Q: What surface of the target does this minibinder cover?

A: It covers several strands and neighboring loops of a probable Brix domain-containing ribosomal biogenesis protein from an unclassified Methanobrevibacter, a patch rich in lysine and arginine. All structures and outcomes here are computed, not measured.

Q: Here are the sequences.

Target: MLISTSRKPSQKTRKFCKNLAHATGSTSVNRGKMNMRELLLKALEVDEFNLAIVNEIKGNPSRISFYSNKGELLLTVLIGASDASEKMNIAPSQLKIVSEVDELNVLKDILDMDLVDKAEDNYILISKSDDLAAKINFVNKFGDKIDFQIKVKKILEVSND

Starting binder: MSLKEQAKKAILEKLEEAKKENGGLEVLKEISFELYDVKVKASEINELGVAQYLVKDKNGKLYILEVTAYDYNYKVEAQYELDEV

In silico complex, binder last:
């Protein structure tokens, strides 16, 4: 997956994109002057097929929109993110997804990862929450949650109109 | 006024502001207009909705104008981004 941003992102948004890329084995690029078509072409140049755009409000990452290599909207989530520690102890190769939230199961296709019922290590954990639509945690190959969490406030419906 | 009504008003007002700040944009099409059912939490930024417009400047150059409404400290505000096609 190629990850980029809205125009003129804050340092906090740039750090979030770098952390997301590291945690998922994706590539993060600066938006610069690229429009959506140029970003999709950039994805193909680096052998990525899907595009994520992180938008911000008042310098805080607030929304992630996921697009196919044809520019079709696949998923949009409203988020709150925590800062990661300087050392994210994760190796993203062969990550699995364990999900309690069916609306986010499409991430298996977006990230090209296996969705499994249970895992002990090296997986993305998508869990239910009382106050959030979901929480996304990352579990390293030692079975430890890393200090990078995505709070999903709302999962938006994708219109087919 | 409901939260959705406040968000709609904030988007429409910000749209008019964006037109003035950019030398008079012509709205060619409303691509989308979405308002969300969200629970506002204190001390957080809560996105309430987003609209997208195809616009043209006085030189004929095309843009996507995105206008986002949000709540911050129980006040509904909006922002916009102008993105070249």
């Amino acid at each position: 997956m190629l990850i980029s941003t809205s125009r003129k992102p804050s340092q906090k948004t740039r750090k979030f994109c770098k952390n997301l890329a590291h945690a998922t084995g994706s590539t993060s690029v600066n938006r610069g002057k690229m429009n959506m078509r140029e970003l999709l072409l950039k994805a193909l140049e680096v052998d990525e097929f899907n595009l994520a755009i992180v938008n911000e409000i008042k310098g805080n990452p607030s929304r992630i929109s996921f697009y196919s290599n044809k520019g079709e909207l696949l998923l949009t989530v409203l988020i709150g993110a925590s800062d990661a520690s300087e050392k994210m102890n994760i190796a993203p190769s062969q990550l699995k997804i364990v999900s309690e939230v069916d609306e986010l199961n499409v991430l298996k296709d977006i990230l090209d990862m296996d969705l499994v019922d249970k895992a002990e290590d090296n997986y993305i954990l998508i869990s239910k929450s009382d106050d959030l639509a979901a929480k996304i945690n990352f579990v390293n190959k030692f079975g430890d949650k890393i200090d990078f969490q995505i709070k999903v406030k709302k999962i938006l419906e994708v219109s087919n109109d | 006024m409901s939260l959705k009504e406040q968000a709609k008003k904030a988007i429409l007002e910000k749209l008019e502001e964006a037109k003035k700040e950019n030398g008079g944009l012509e709205v060619l099409k409303e691509i989308s207009f979405e308002l969300y059912d969200v629970k506002v939490k204190a001390s957080e930024i809560n996105e309430l909705g987003v609209a997208q417009y195809l616009v043209k400047d006085k030189n004929g150059k095309l843009y996507i104008l995105e206008v986002t409404a949000y709540d911050y400290n129980y006040k509904v505000e909006a922002q916009y981004e102008l993105d070249e096609v």

How do they meet?

A: The binder's I45, E47, Y70 and Q79 gather around target I57, while its Y36 lies against target L78, K154 and L156. Binder carboxylates pair with target charges: E44 with K153, E47 and E66 with R63, and D83 with R7 and R31.

Q: Each mutant carries swaps in the binder and is compared with the parent, the best design so far. What does V38->T + E77->Y do?

A: Predicted affinity decreases. Loop residue V38 grazes target K154, and E77 on strand 4 grazes target K58. Neither replacement holds a steady contact, though such faint losses explain little.

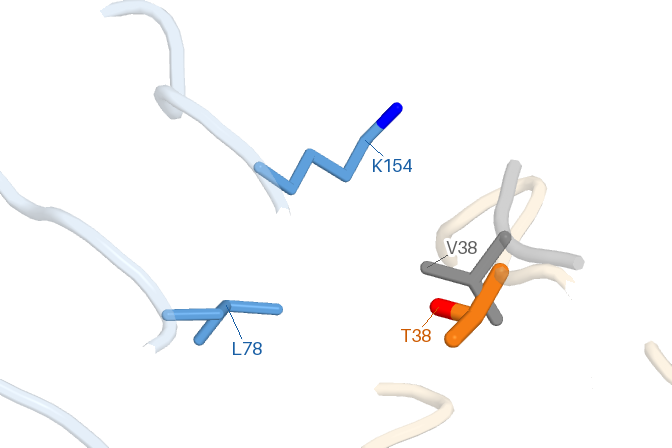
V38->T near target L78 and K154, with the old side chain gray, the new one orange and target residues blue. Each close-up shows one of several predicted models, with close polar atoms joined by dashes; a bond that most other predictions lack is treated as absent in the text.

Q: And I45->V + E81->R?

A: This mutant is predicted to bind more weakly. The shorter V45 keeps the loop's contacts with target I57, K58 and K153 but misses N60. On strand 4, R81 loses glutamate's hydrogen bond to the backbone of target R7, and may be unwelcome beside that positive residue.

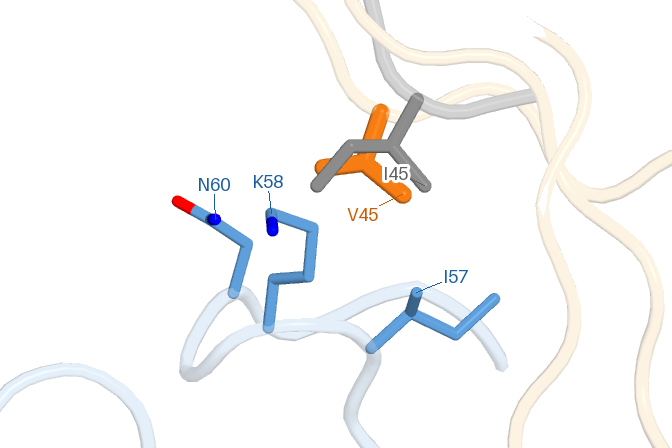
I45->V with target I57, K58 and N60.

Q: What about E34->Q + V38->M + E66->R?

A: Predicted binding is improved, and this becomes the parent. The long, flexible M38 rests against target K153 and K154, where valine only brushed K154. Position 34 on strand 1 has no steady contact either way. R66 on strand 3 gives up the salt bridge to target R63, but binder Y36 gains a hydrogen bond to that arginine. Binder T68 also meets target I57, and binder Q79 bonds to the backbone of target K58. Methionine plausibly contributes, but no swap is isolated.

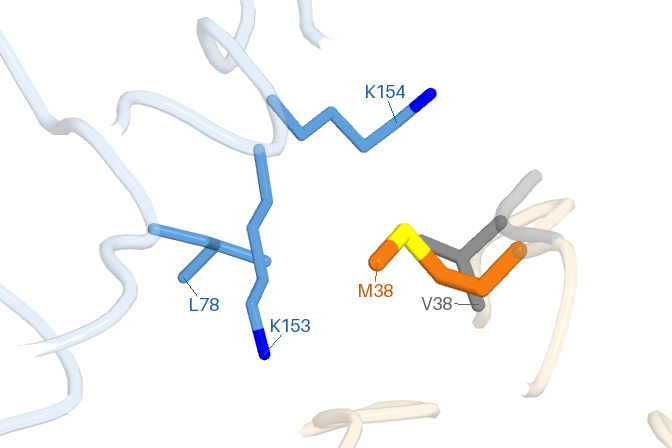
V38->M with target L78, K153 and K154.

Q: How does I45->Y + E47->Y + Q79->N fare?

A: Predicted affinity decreases sharply, and no reliable complex emerges. All three original residues touch target I57. Bulky rings may crowd that spot, while tyrosine cannot replace the salt bridge from E47, on strand 2, to target R63.

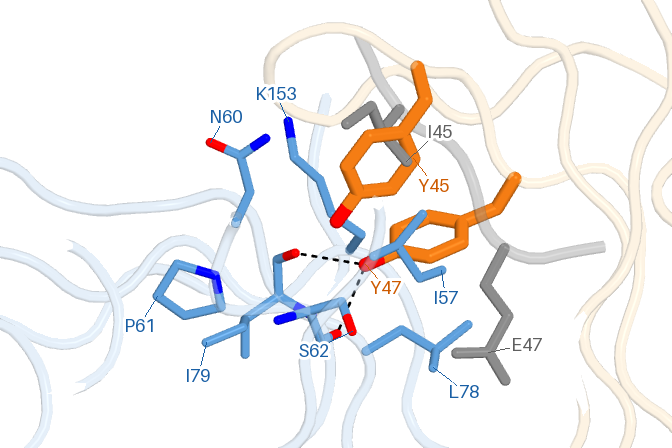
E47->Y and I45->Y near target I57, N60, L78 and K153.

Q: And N46->D + Y70->L + Q79->M?

A: These are expected to hurt badly. On strand 3, L70 keeps tyrosine's contact with target I57 but loses K58. On strand 4, M79 lacks the amide that bonds to the backbone of target E56 and K58. D46 loses a faint touch on target K153, and the binder shifts position.

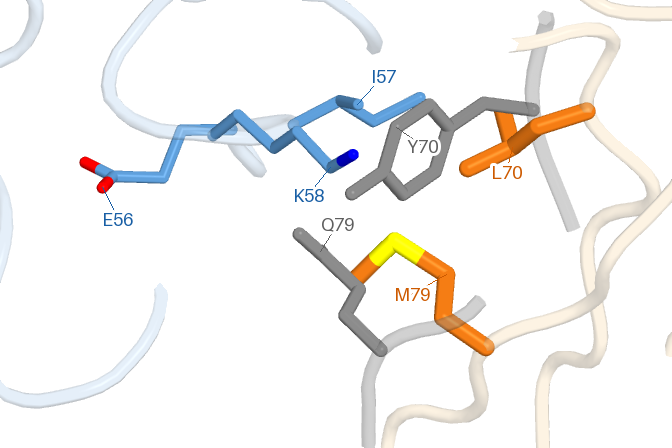
Q79->M and Y70->L with target E56, I57 and K58.

Q: What follows from Y36->I + E47->I + E81->L?

A: Predicted binding is greatly reduced, and the binder's placement becomes uncertain. In the parent, Y36 on strand 1 and E47 both touch target L78 and make polar bonds to target R63. Isoleucine cannot supply those bonds, a possible cause. E81 only skims target S6 and N55.

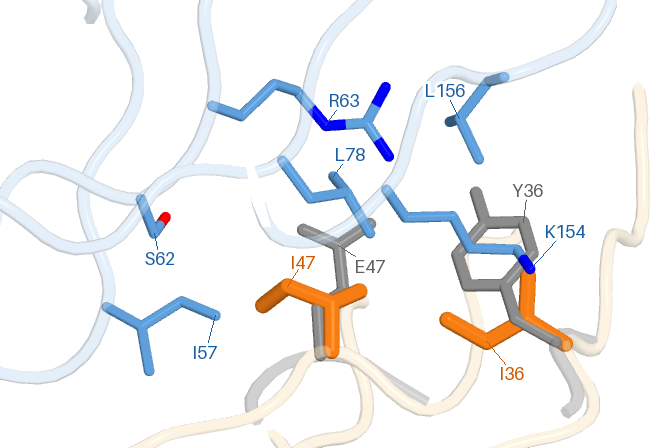
E47->I and Y36->I laid onto the parent's pose, near target I57, R63, L78 and K154.

Q: What does D71->Y + Y72->E + E84->F do?

A: It is computed to be favorable and is carried forward. On strand 3, E72 keeps tyrosine's packing against target K58 and adds a salt bridge, while position 71 still has no steady contact. On strand 4, F84 settles against target R7, K33 and N35, where glutamate hardly made contact; a ring can cover the nonpolar stems of arginine and lysine. Binder L82 gains a backbone hydrogen bond to target R7, though binder D83 loses its salt bridge there. The credit cannot be divided.

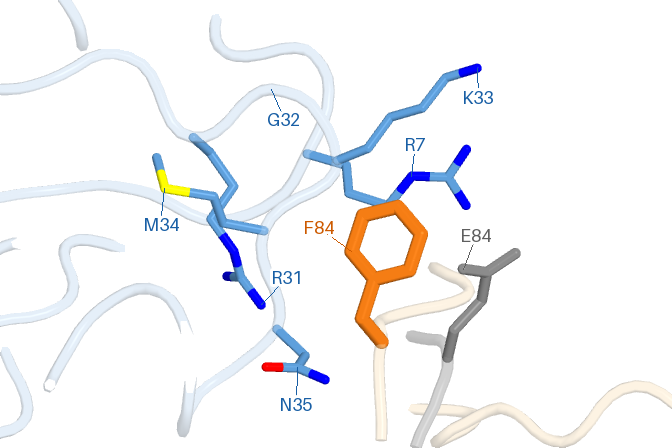
E84->F with target R7, K33 and N35.

Q: And E47->Y + Q79->E + F84->T?

A: This mutant is predicted to bind far more weakly. Y47 finds target S62, K153 and the I79 backbone, but abandons I57 and the R63 salt bridge. E79 loses the bond to the backbone of target E56, and little T84 only skirts the target loop around N35.

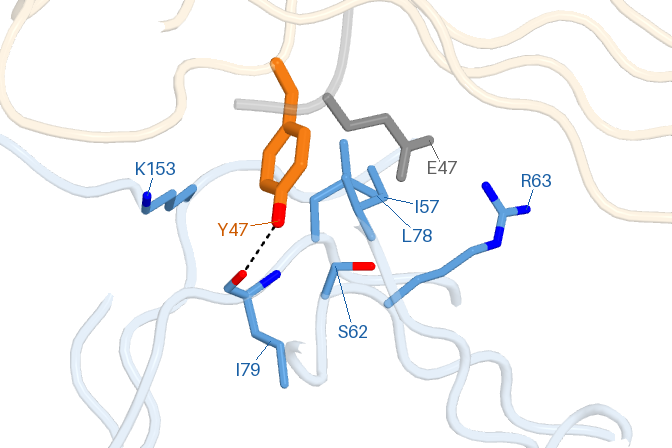
E47->Y with target I57, S62, R63, L78 and K153.

Q: What about E47->K + D83->E?

A: Predicted affinity decreases steeply, with no dependable pose. K47 puts a positive charge where glutamate pairs with target R63, so repulsion is a likely cause. E83 keeps the charge that pairs with target R31, but its extra length may also matter.

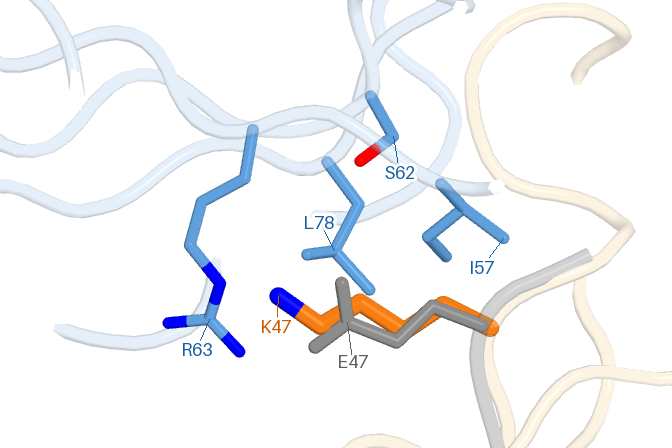
E47->K laid onto the parent's pose, near target I57, S62, R63 and L78.

Q: How does Y70->Q + E72->W + D83->Y fare?

A: The combination is computed to be strongly unfavorable, leaving the pose unresolved. It removes the binder's ring from target I57 and K58, along with the carboxylates paired with target K58 and R31. Any of these losses could be responsible.

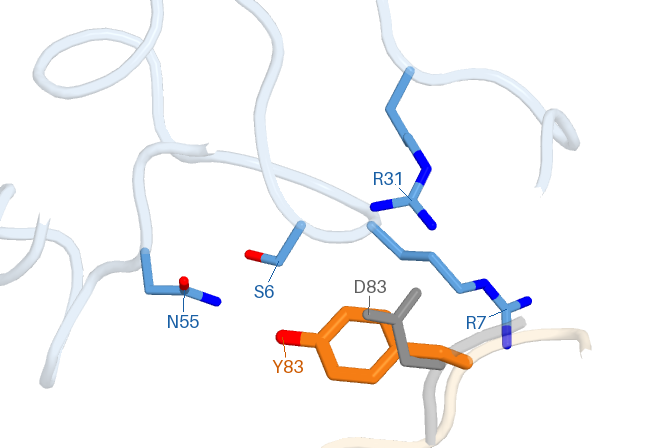
D83->Y laid onto the parent's pose, near target S6, R7, R31 and N55.

Q: And E44->D + Q79->R + F84->Q?

A: Predicted binding is much reduced. In the loop, the shorter D44 loses the salt bridge to target K153 despite its matching charge. R79 touches target K58 but loses glutamine's backbone bonds and I57 contact. Q84 only grazes target R7 and N35.

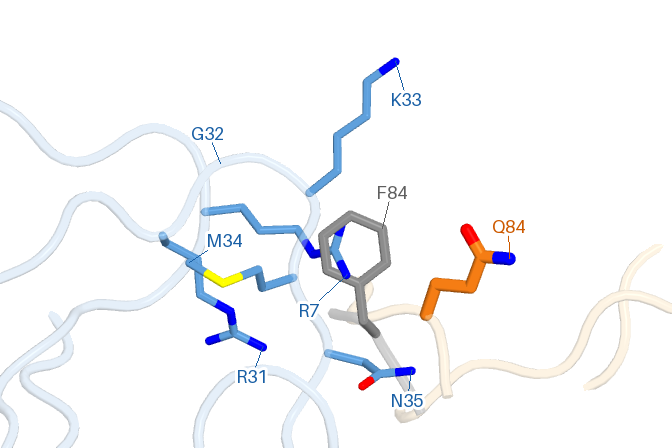
F84->Q with target R7, K33 and N35.

Q: What does M38->V + F84->E do?

A: Restoring these starting residues is expected to hurt considerably. V38 gives up methionine's packing on target L78 and K154. E84 forms a salt bridge with target R7, but the ring's packing and binder L82's backbone bond disappear. Covering these surfaces appears to be worth more than that charge pair.

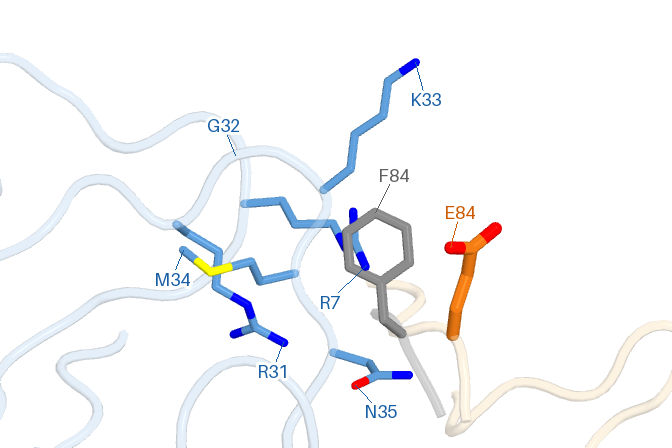
F84->E with target R7, K33 and N35.

Q: What about M38->V + E47->P + V50->A?

A: Predicted affinity decreases. V38 touches target K154 but not L78. P47 preserves packing on target I57 and L78 without the R63 salt bridge, and the backbone bond from binder D37 to target K154 vanishes. Position 50 on strand 2 stays marginal. The retained packing may explain why the drop is milder than in other mutants that replace E47.

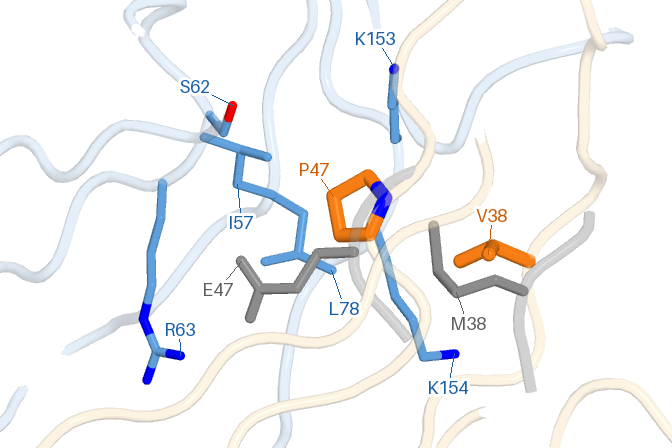
E47->P and M38->V with target I57, R63, L78 and K154.

Q: And Q52->K + V85->A?

A: This mutant is predicted to bind more tightly and becomes the parent. On strand 2, K52 brushes target Y67 and D161, where glutamine has no steady contact. Terminal A85 turns a slight touch on target N35 into a backbone hydrogen bond. Binder E81 and D83 gain bonds to target S6, while binder L82 loses its bond to target R7. A smaller side chain may let the tail settle differently, though either swap could contribute.

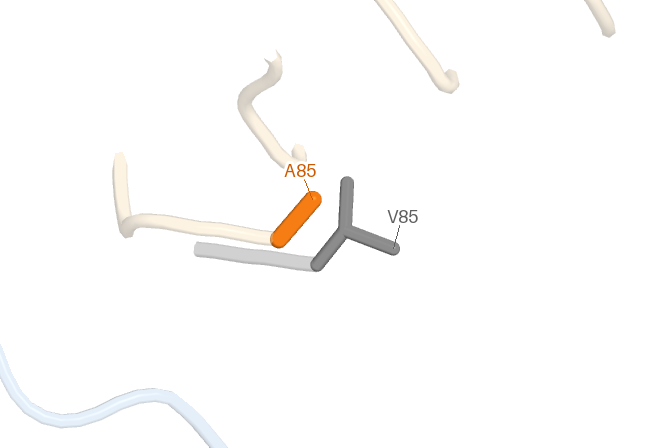
V85->A, with no target residue close enough to be drawn.

Q: What does S32->E + E44->D + Y70->D do?

A: Predicted binding is heavily reduced. D70 still touches target I57 and forms a salt bridge with K58, but D44 again falls short of pairing with target K153. E32 on strand 1 loses a faint contact with target D161. The binder shifts, and its Q79 lets go of target E56 and I57.

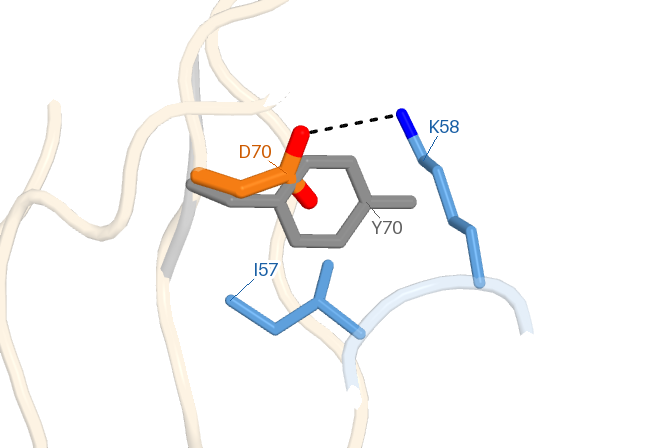
Y70->D with target I57 and K58.

Q: Which design is best overall?

A: The one carrying E34->Q + V38->M + Q52->K + E66->R + D71->Y + Y72->E + E84->F + V85->A. It is predicted to bind far more tightly than the start, with a confidently modelled interface.

Its sequence: MSLKEQAKKAILEKLEEAKKENGGLEVLKEISFQLYDMKVKASEINELGVAKYLVKDKNGKLYILRVTAYYENYKVEAQYELDFA

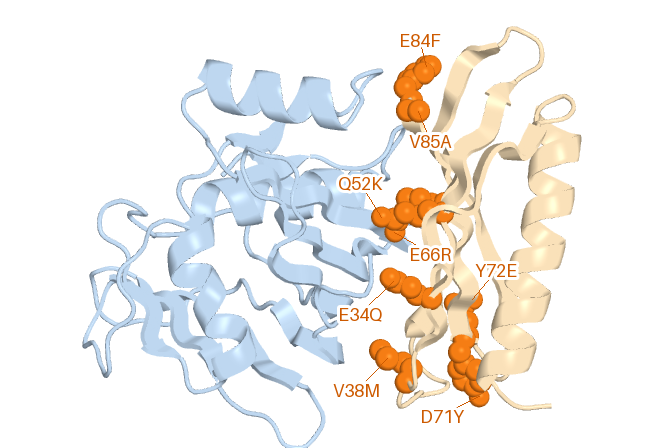
The final complex, with the target pale blue, the binder pale orange and side chains that differ from the start as orange spheres.

Q: What does this target want from a binder?

A: The predictions favor packing around target I57 and L78 by binder Y36, I45 and Y70, with the amide of Q79 bonding to the target backbone. They favor large nonpolar side chains against lysine and arginine: binder M38 at target K154, and binder F84 at target R7 and K33. Binder glutamates suit positions 44, 47 and 72, facing target K153, R63 and K58, while binder D83 fits beside target S6 and R31.

Although the swaps all come in groups, the predictions argue against replacing the binder's E47 or Q79, shortening its E44 or M38, and trading its rings at 70 or 84 for smaller or charged residues, even when a new salt bridge results.